User: The target is a DUF5611 domain-containing protein: MSKYLVKVRSFINGKLHEPGDEVEFVGKAGSNLELITGENAVHKEVEKEPSSEELLELDQLRDIYEEMFGERPHKNTSAKTLKEKIDERRKELGV

The starting nanobody is: QVQLVESGGGLVQAGDSLRLSCAASGLSIGYFNMGWFRQAPGREREFVASINYLSVTDYGTDSVKGRFAISRDNAKNTMYLQMNSLKPEDTAVYYCAAQLRFSSYGYYDYWGQGTQVTVSS

How does it sit?

Model: All structures and outcomes here come from prediction, not experiment. Numbering runs sequentially along each chain, and every mutation is the binder's.

The nanobody lies against a largely helical, acidic surface. In CDR1, Tyr31 packs against the target's Leu61, Ile64, Lys83 and Ile86 and hydrogen-bonds to Asp87. CDR2's Tyr53 meets target Ile64 and Glu67, while CDR3 reaches target Leu56 and Asp63.

User: What does mutating glycine 26 to lysine and phenylalanine 102 to arginine do?

Model: The pair is predicted to strengthen binding greatly and becomes the running best. Where Phe102 merely rested on target Asp63, Arg102 forms a salt bridge, and Lys26 packs against target Glu53, which glycine only grazed. Positive charge plausibly suits these acidic partners, though the pose also shifts.

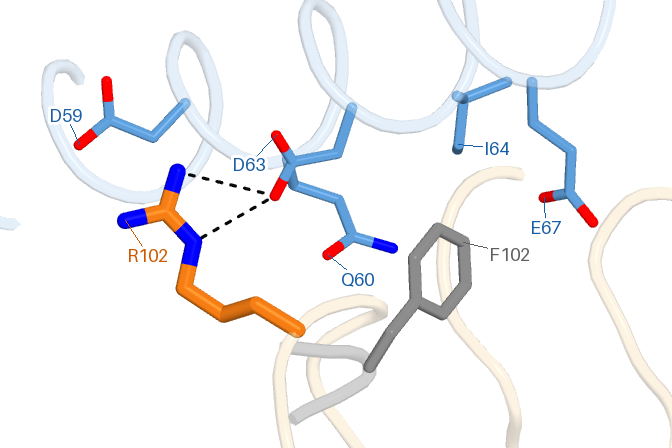
Phenylalanine 102 to arginine near target Asp59 and Asp63, with the old side chain gray, the new orange and target residues blue. Throughout, dashed lines are the polar contacts of just the one model drawn; a bond that most other predictions lack is treated as absent in the text.

User: Next, tyrosine 31 to tryptophan and arginine 102 to tyrosine?

Model: This ranks far worse, with no reliable placement of the binder. Tyrosine cannot make the salt bridge to target Asp63, and tryptophan lacks the hydroxyl suited to target Asp87; either could matter.

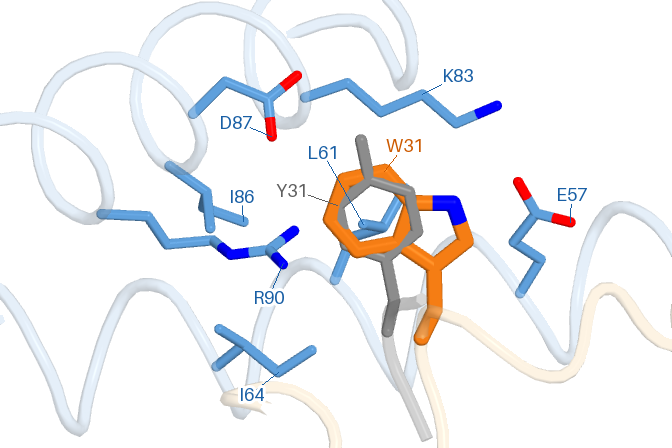
Tyrosine 31 to tryptophan, with target Leu61, Ile86 and Asp87.

User: How about glycine 30 to glutamate and arginine 101 to threonine?

Model: The predicted effect is positive, and both are kept. Glu30 replaces a backbone hydrogen bond to target Arg90 with a salt bridge, despite sitting near negatively charged Asp87. Thr101 gives up a salt bridge to target Glu67 but adds a hydrogen bond to Gln60. The pose moves too, so credit cannot be assigned.

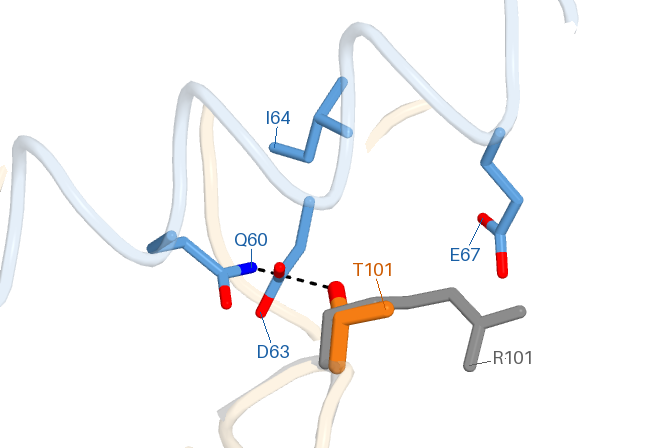
Arginine 101 to threonine, with target Gln60 and Glu67.

User: And serine 28 to proline with tyrosine 53 to glycine?

Model: They are predicted to destabilize the complex severely, leaving its arrangement uncertain. Proline has neither the backbone NH nor the hydroxyl available to Ser28 for bonding target Glu57. Glycine removes the ring covering target Ile64 and Met68.

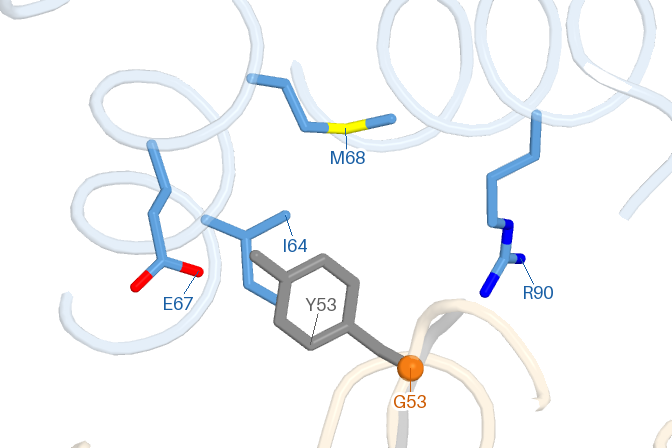
Tyrosine 53 to glycine, overlaid on the earlier pose, with target Ile64 and Met68.

User: What about tyrosine 31 to glutamate and threonine 101 to serine?

Model: The design ranks far worse and has no dependable pose. Glutamate would put a charge among the target's Leu61, Ile64 and Ile86, close to acidic Asp87. That seems more disruptive than trimming a methyl at 101, though the two are not separated.

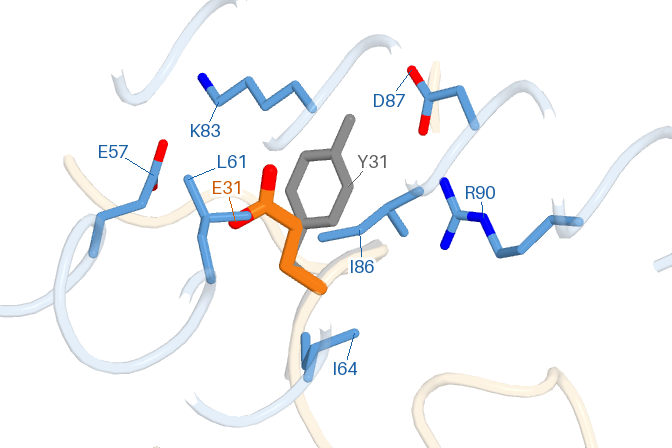
Tyrosine 31 to glutamate, overlaid on the earlier pose, with target Leu61, Ile64 and Asp87.

User: Then phenylalanine 32 to leucine and arginine 102 to tyrosine?

Model: Predicted binding weakens sharply, and no convincing complex emerges. In the running best, Arg102 pairs with both Asp59 and Asp63 of the target, which neutral tyrosine cannot replicate. Leucine also removes the ring resting on target Gln60.

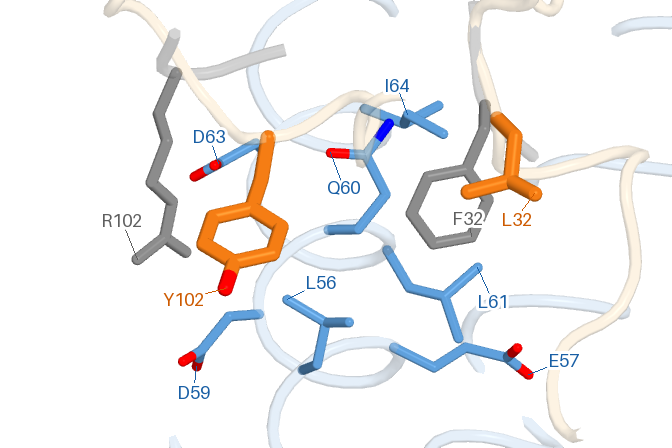
Phenylalanine 32 to leucine and arginine 102 to tyrosine, overlaid on the earlier pose, with target Asp59, Gln60 and Asp63.

User: What follows from tyrosine 31 to glutamine and leucine 54 to threonine?

Model: A much worse ranking, without a trustworthy pose. Leu54 only brushes the target's Met68, Arg90 and Val95, so the likelier cause is exchanging Tyr31's extensively packed ring for a flexible polar chain.

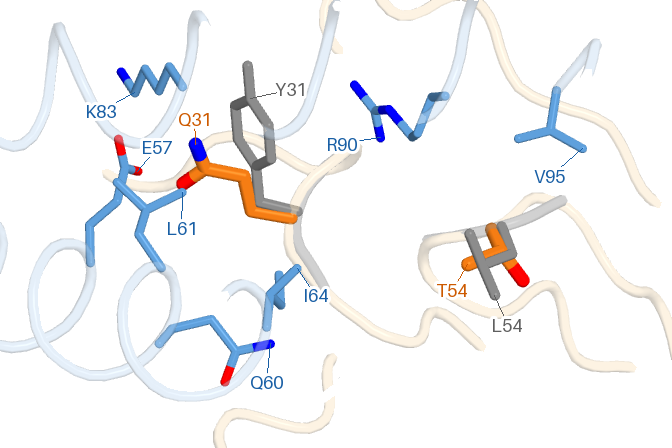
Tyrosine 31 to glutamine and leucine 54 to threonine, overlaid on the earlier pose, with target Ile64 and Val95.

User: How do glutamate 30 to histidine and leucine 100 to glutamine fare?

Model: They rank about the same, so the running best stands. His30 trades the salt bridge with target Arg90 for hydrogen bonds and packing, and removes the like charge beside Asp87, perhaps an even exchange. Gln100 lies against target Leu56 as leucine did.

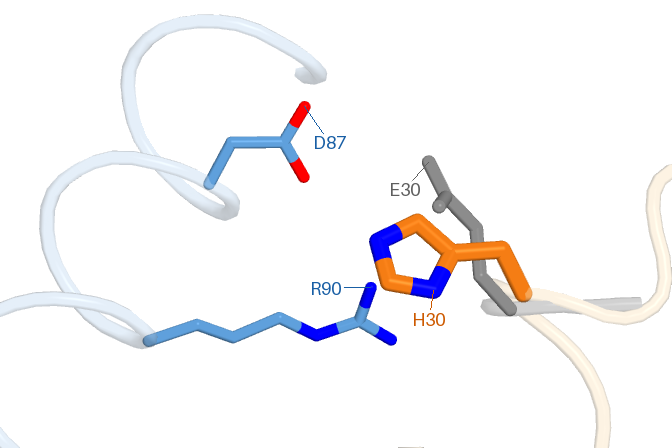
Glutamate 30 to histidine, with target Asp87 and Arg90.

User: And tyrosine 31 to leucine plus tyrosine 53 to phenylalanine?

Model: The predicted effect is strongly negative. Leu31 still touches the target's Leu61, Ile64 and Lys83 but loses Ile86 and the Asp87 hydrogen bond. Phe53 keeps its packing but no longer bonds to target Glu67 or Arg90. Hydrophobic contact alone appears insufficient across this pair.

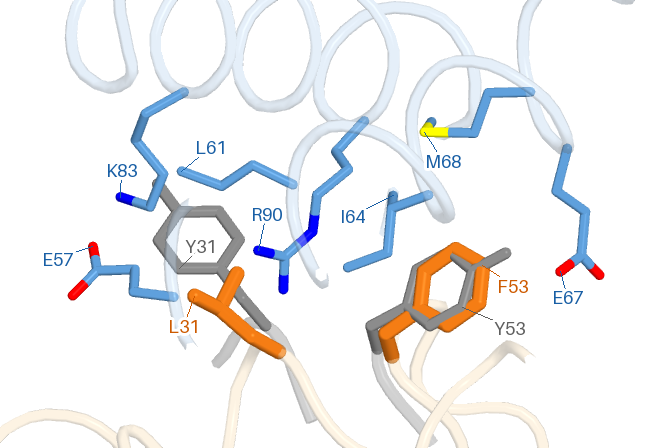
Tyrosine 31 to leucine and tyrosine 53 to phenylalanine, with target Leu61, Ile64 and Glu67.

User: What of serine 28 to threonine and phenylalanine 32 to tyrosine?

Model: This step is predicted to stabilize the complex and becomes the running best. Thr28 preserves both of serine's hydrogen bonds to target Glu57. Tyr32 keeps the ring against target Gln60 and adds packing and a hydrogen bond to Glu57, which may explain the gain.

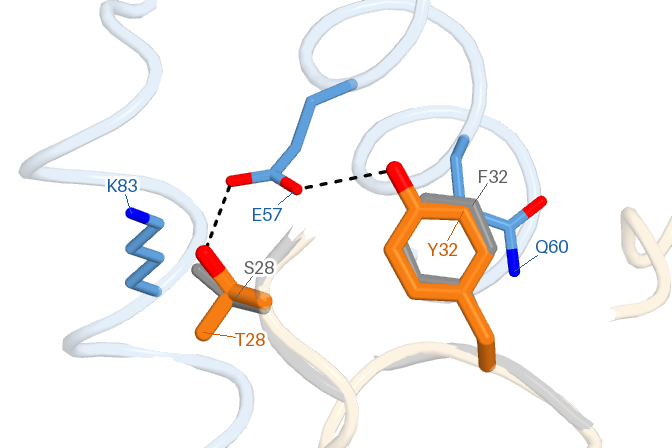
Serine 28 to threonine and phenylalanine 32 to tyrosine, with target Glu57 and Gln60.

User: Next, leucine 27 to valine and tyrosine 31 to glutamine?

Model: That ranks far worse, and the binder's position is unresolved. Leu27 hardly meets target Glu57, so suspicion again falls on losing the ring at 31, although valine might alter the loop's shape.

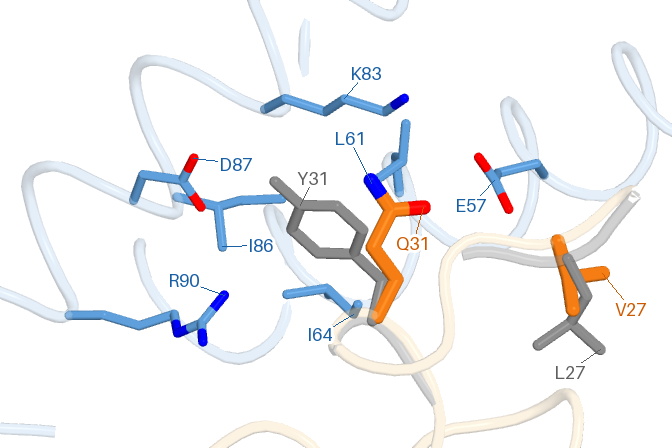
Leucine 27 to valine and tyrosine 31 to glutamine, overlaid on the earlier pose, with target Glu57 and Leu61.

User: How about tyrosine 53 to tryptophan and threonine 101 to arginine?

Model: Binding is predicted to strengthen, and both join the running best. The restored Arg101 loses threonine's extra hydrogen bond to target Gln60 but regains the Glu67 salt bridge and packs on Ile64. Trp53 packs against Glu67 instead of hydrogen-bonding to it, while binder Leu54 takes over contact with target Met68. The earlier gain with Thr101 may therefore have owed more to Glu30.

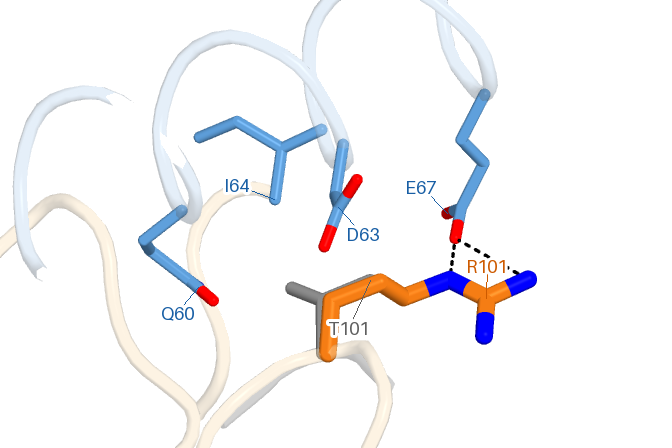
Threonine 101 to arginine, with target Ile64 and Glu67.

User: Then tyrosine 31 to glutamate with arginine 102 to tyrosine?

Model: The complex is predicted to be much less stable, with no credible pose. Tyr31's packing and Arg102's salt bridge to target Asp63 are removed together, and the binder becomes more negative against an acidic surface.

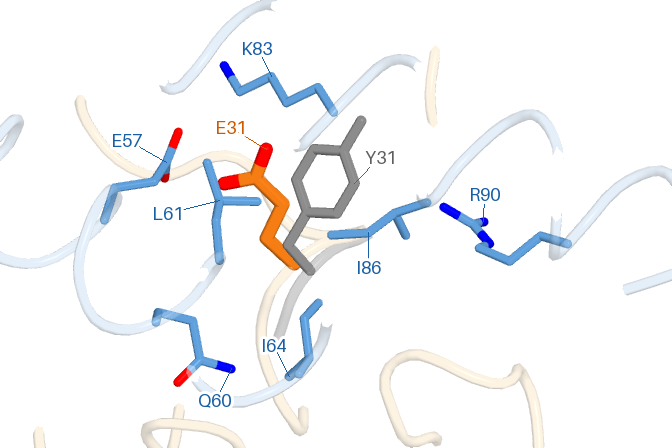
Tyrosine 31 to glutamate, overlaid on the earlier pose, with target Leu61, Ile64 and Ile86.

User: And glutamate 30 to glutamine with tyrosine 31 to leucine?

Model: These rank far worse, leaving the docking in doubt. Glutamine cannot form a salt bridge with target Arg90, but histidine was tolerated at 30, which points tentatively to leucine's shorter reach and missing hydroxyl.

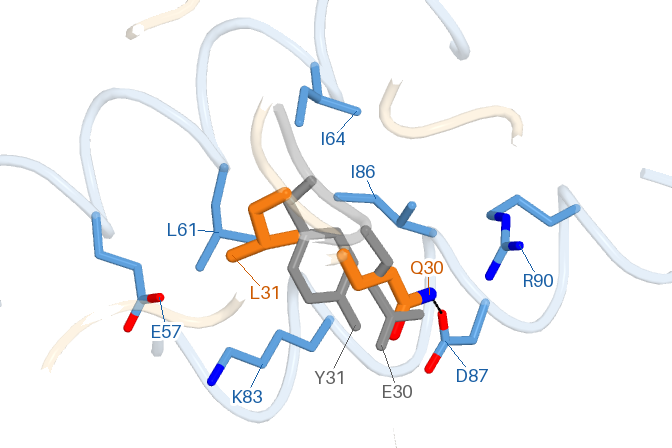
Glutamate 30 to glutamine and tyrosine 31 to leucine, with target Asp87 and Arg90.

User: What happens with leucine 100 to arginine and tyrosine 110 to tryptophan?

Model: The predicted effect is neutral, and neither is kept. Leu100 packed on target Gln60 and Tyr110 on Leu56, whereas their replacements only skim the surface. Arg100 forms no salt bridge with nearby target Asp59, suggesting that positive charge needs proper placement.

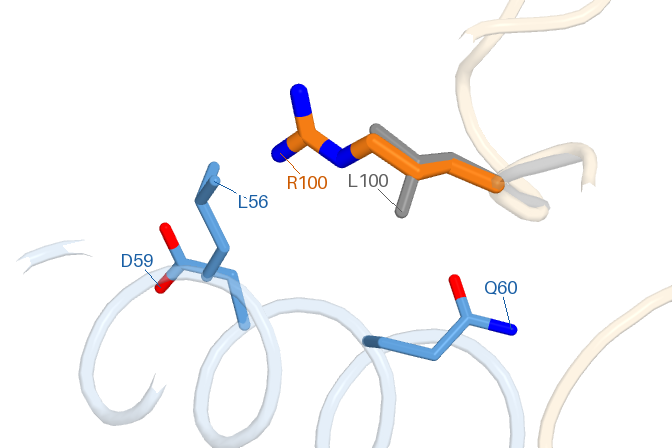
Leucine 100 to arginine, with target Leu56, Asp59 and Gln60.

User: How about tyrosine 32 to glycine and leucine 54 to histidine?

Model: They are predicted to weaken binding greatly, and no pose is well supported. Glycine removes Tyr32's contacts with target Glu57 and Gln60 and may loosen the loop. Histidine is also a more polar partner for target Met68.

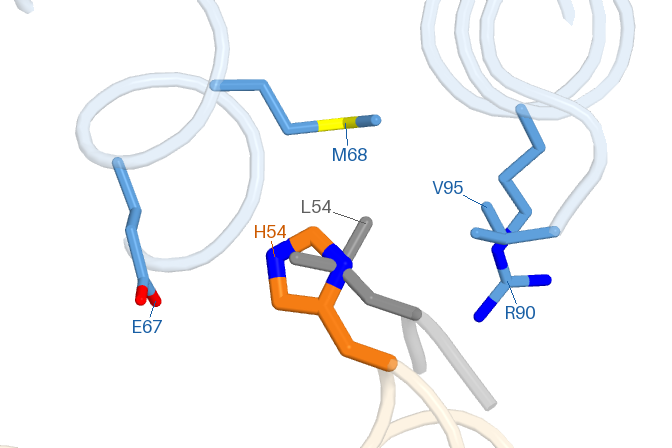
Leucine 54 to histidine, with target Glu67 and Met68.

User: What about glutamate 30 to glutamine and tyrosine 31 to phenylalanine?

Model: The ranking is far worse, again without a settled pose. Phenylalanine keeps the ring but cannot hydrogen-bond to target Asp87. That suggests the hydroxyl matters, although Gln30 simultaneously forfeits the salt bridge to target Arg90.

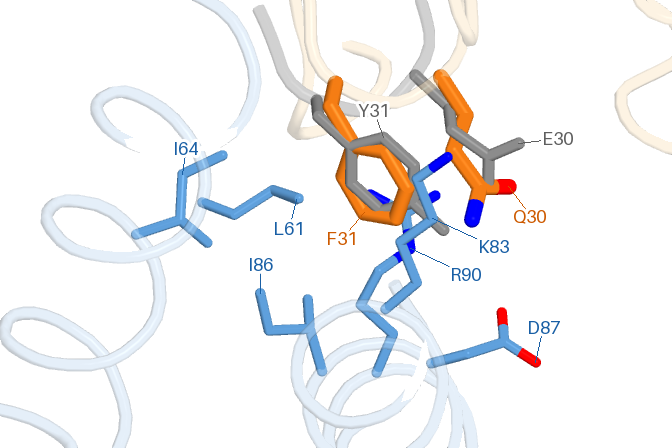
Glutamate 30 to glutamine and tyrosine 31 to phenylalanine, with target Ile86, Asp87 and Arg90.

User: And leucine 27 to valine with arginine 102 to glutamate?

Model: The predicted effect is heavily negative, with the binder's placement unclear. Leu27 has little target contact to lose, while reversing the charge at 102 probably turns attraction to target Asp63 into repulsion.

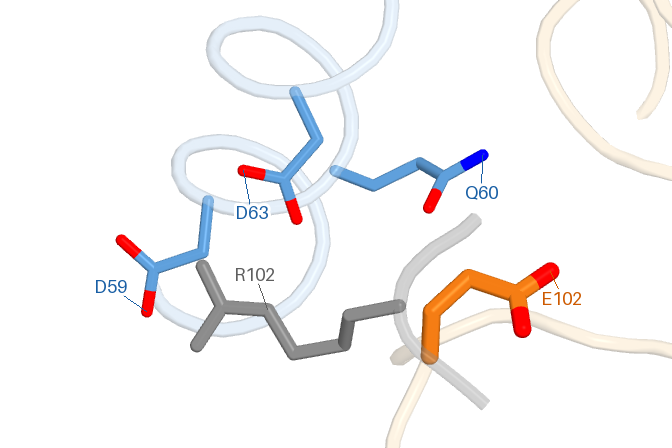
Arginine 102 to glutamate, overlaid on the earlier pose, with target Asp59 and Asp63.

User: Which design comes out best?

Model: The one carrying Lys26, Thr28, Glu30, Tyr32, Trp53 and Arg102 ranks far better than the start and has a confidently predicted interface: QVQLVESGGGLVQAGDSLRLSCAASKLTIEYYNMGWFRQAPGREREFVASINWLSVTDYGTDSVKGRFAISRDNAKNTMYLQMNSLKPEDTAVYYCAAQLRRSSYGYYDYWGQGTQVTVSS

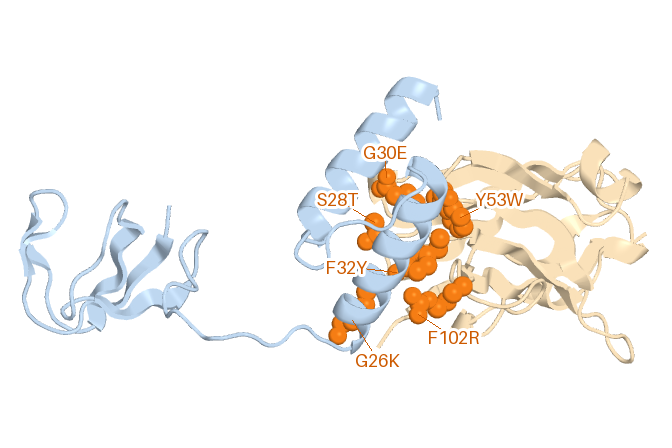
The final complex, with the target pale blue, the binder pale orange and side chains that differ from the start as orange spheres.

User: What does this target want from a binder?

Model: The predictions favor tyrosine at binder position 31, packing against the target's Leu61, Ile64 and Ile86 while bonding to Asp87. Every step replacing it ranks far worse, though always alongside another mutation.

They also favor arginines at 101 and 102 for target Glu67 and Asp63, hydroxyl-bearing residues at 28 and 32 for Glu57, and a large aromatic at 53 over Ile64. Position 30 suits a partner for target Arg90, such as glutamate or histidine, and lysine fits at 26 beside target Glu53. Positions 100 and 110 appear more forgiving.

The predictions argue against replacing Tyr31, neutralizing or reversing the charge at 102, putting proline at 28, or stripping the rings at 32 and 53 down to glycine.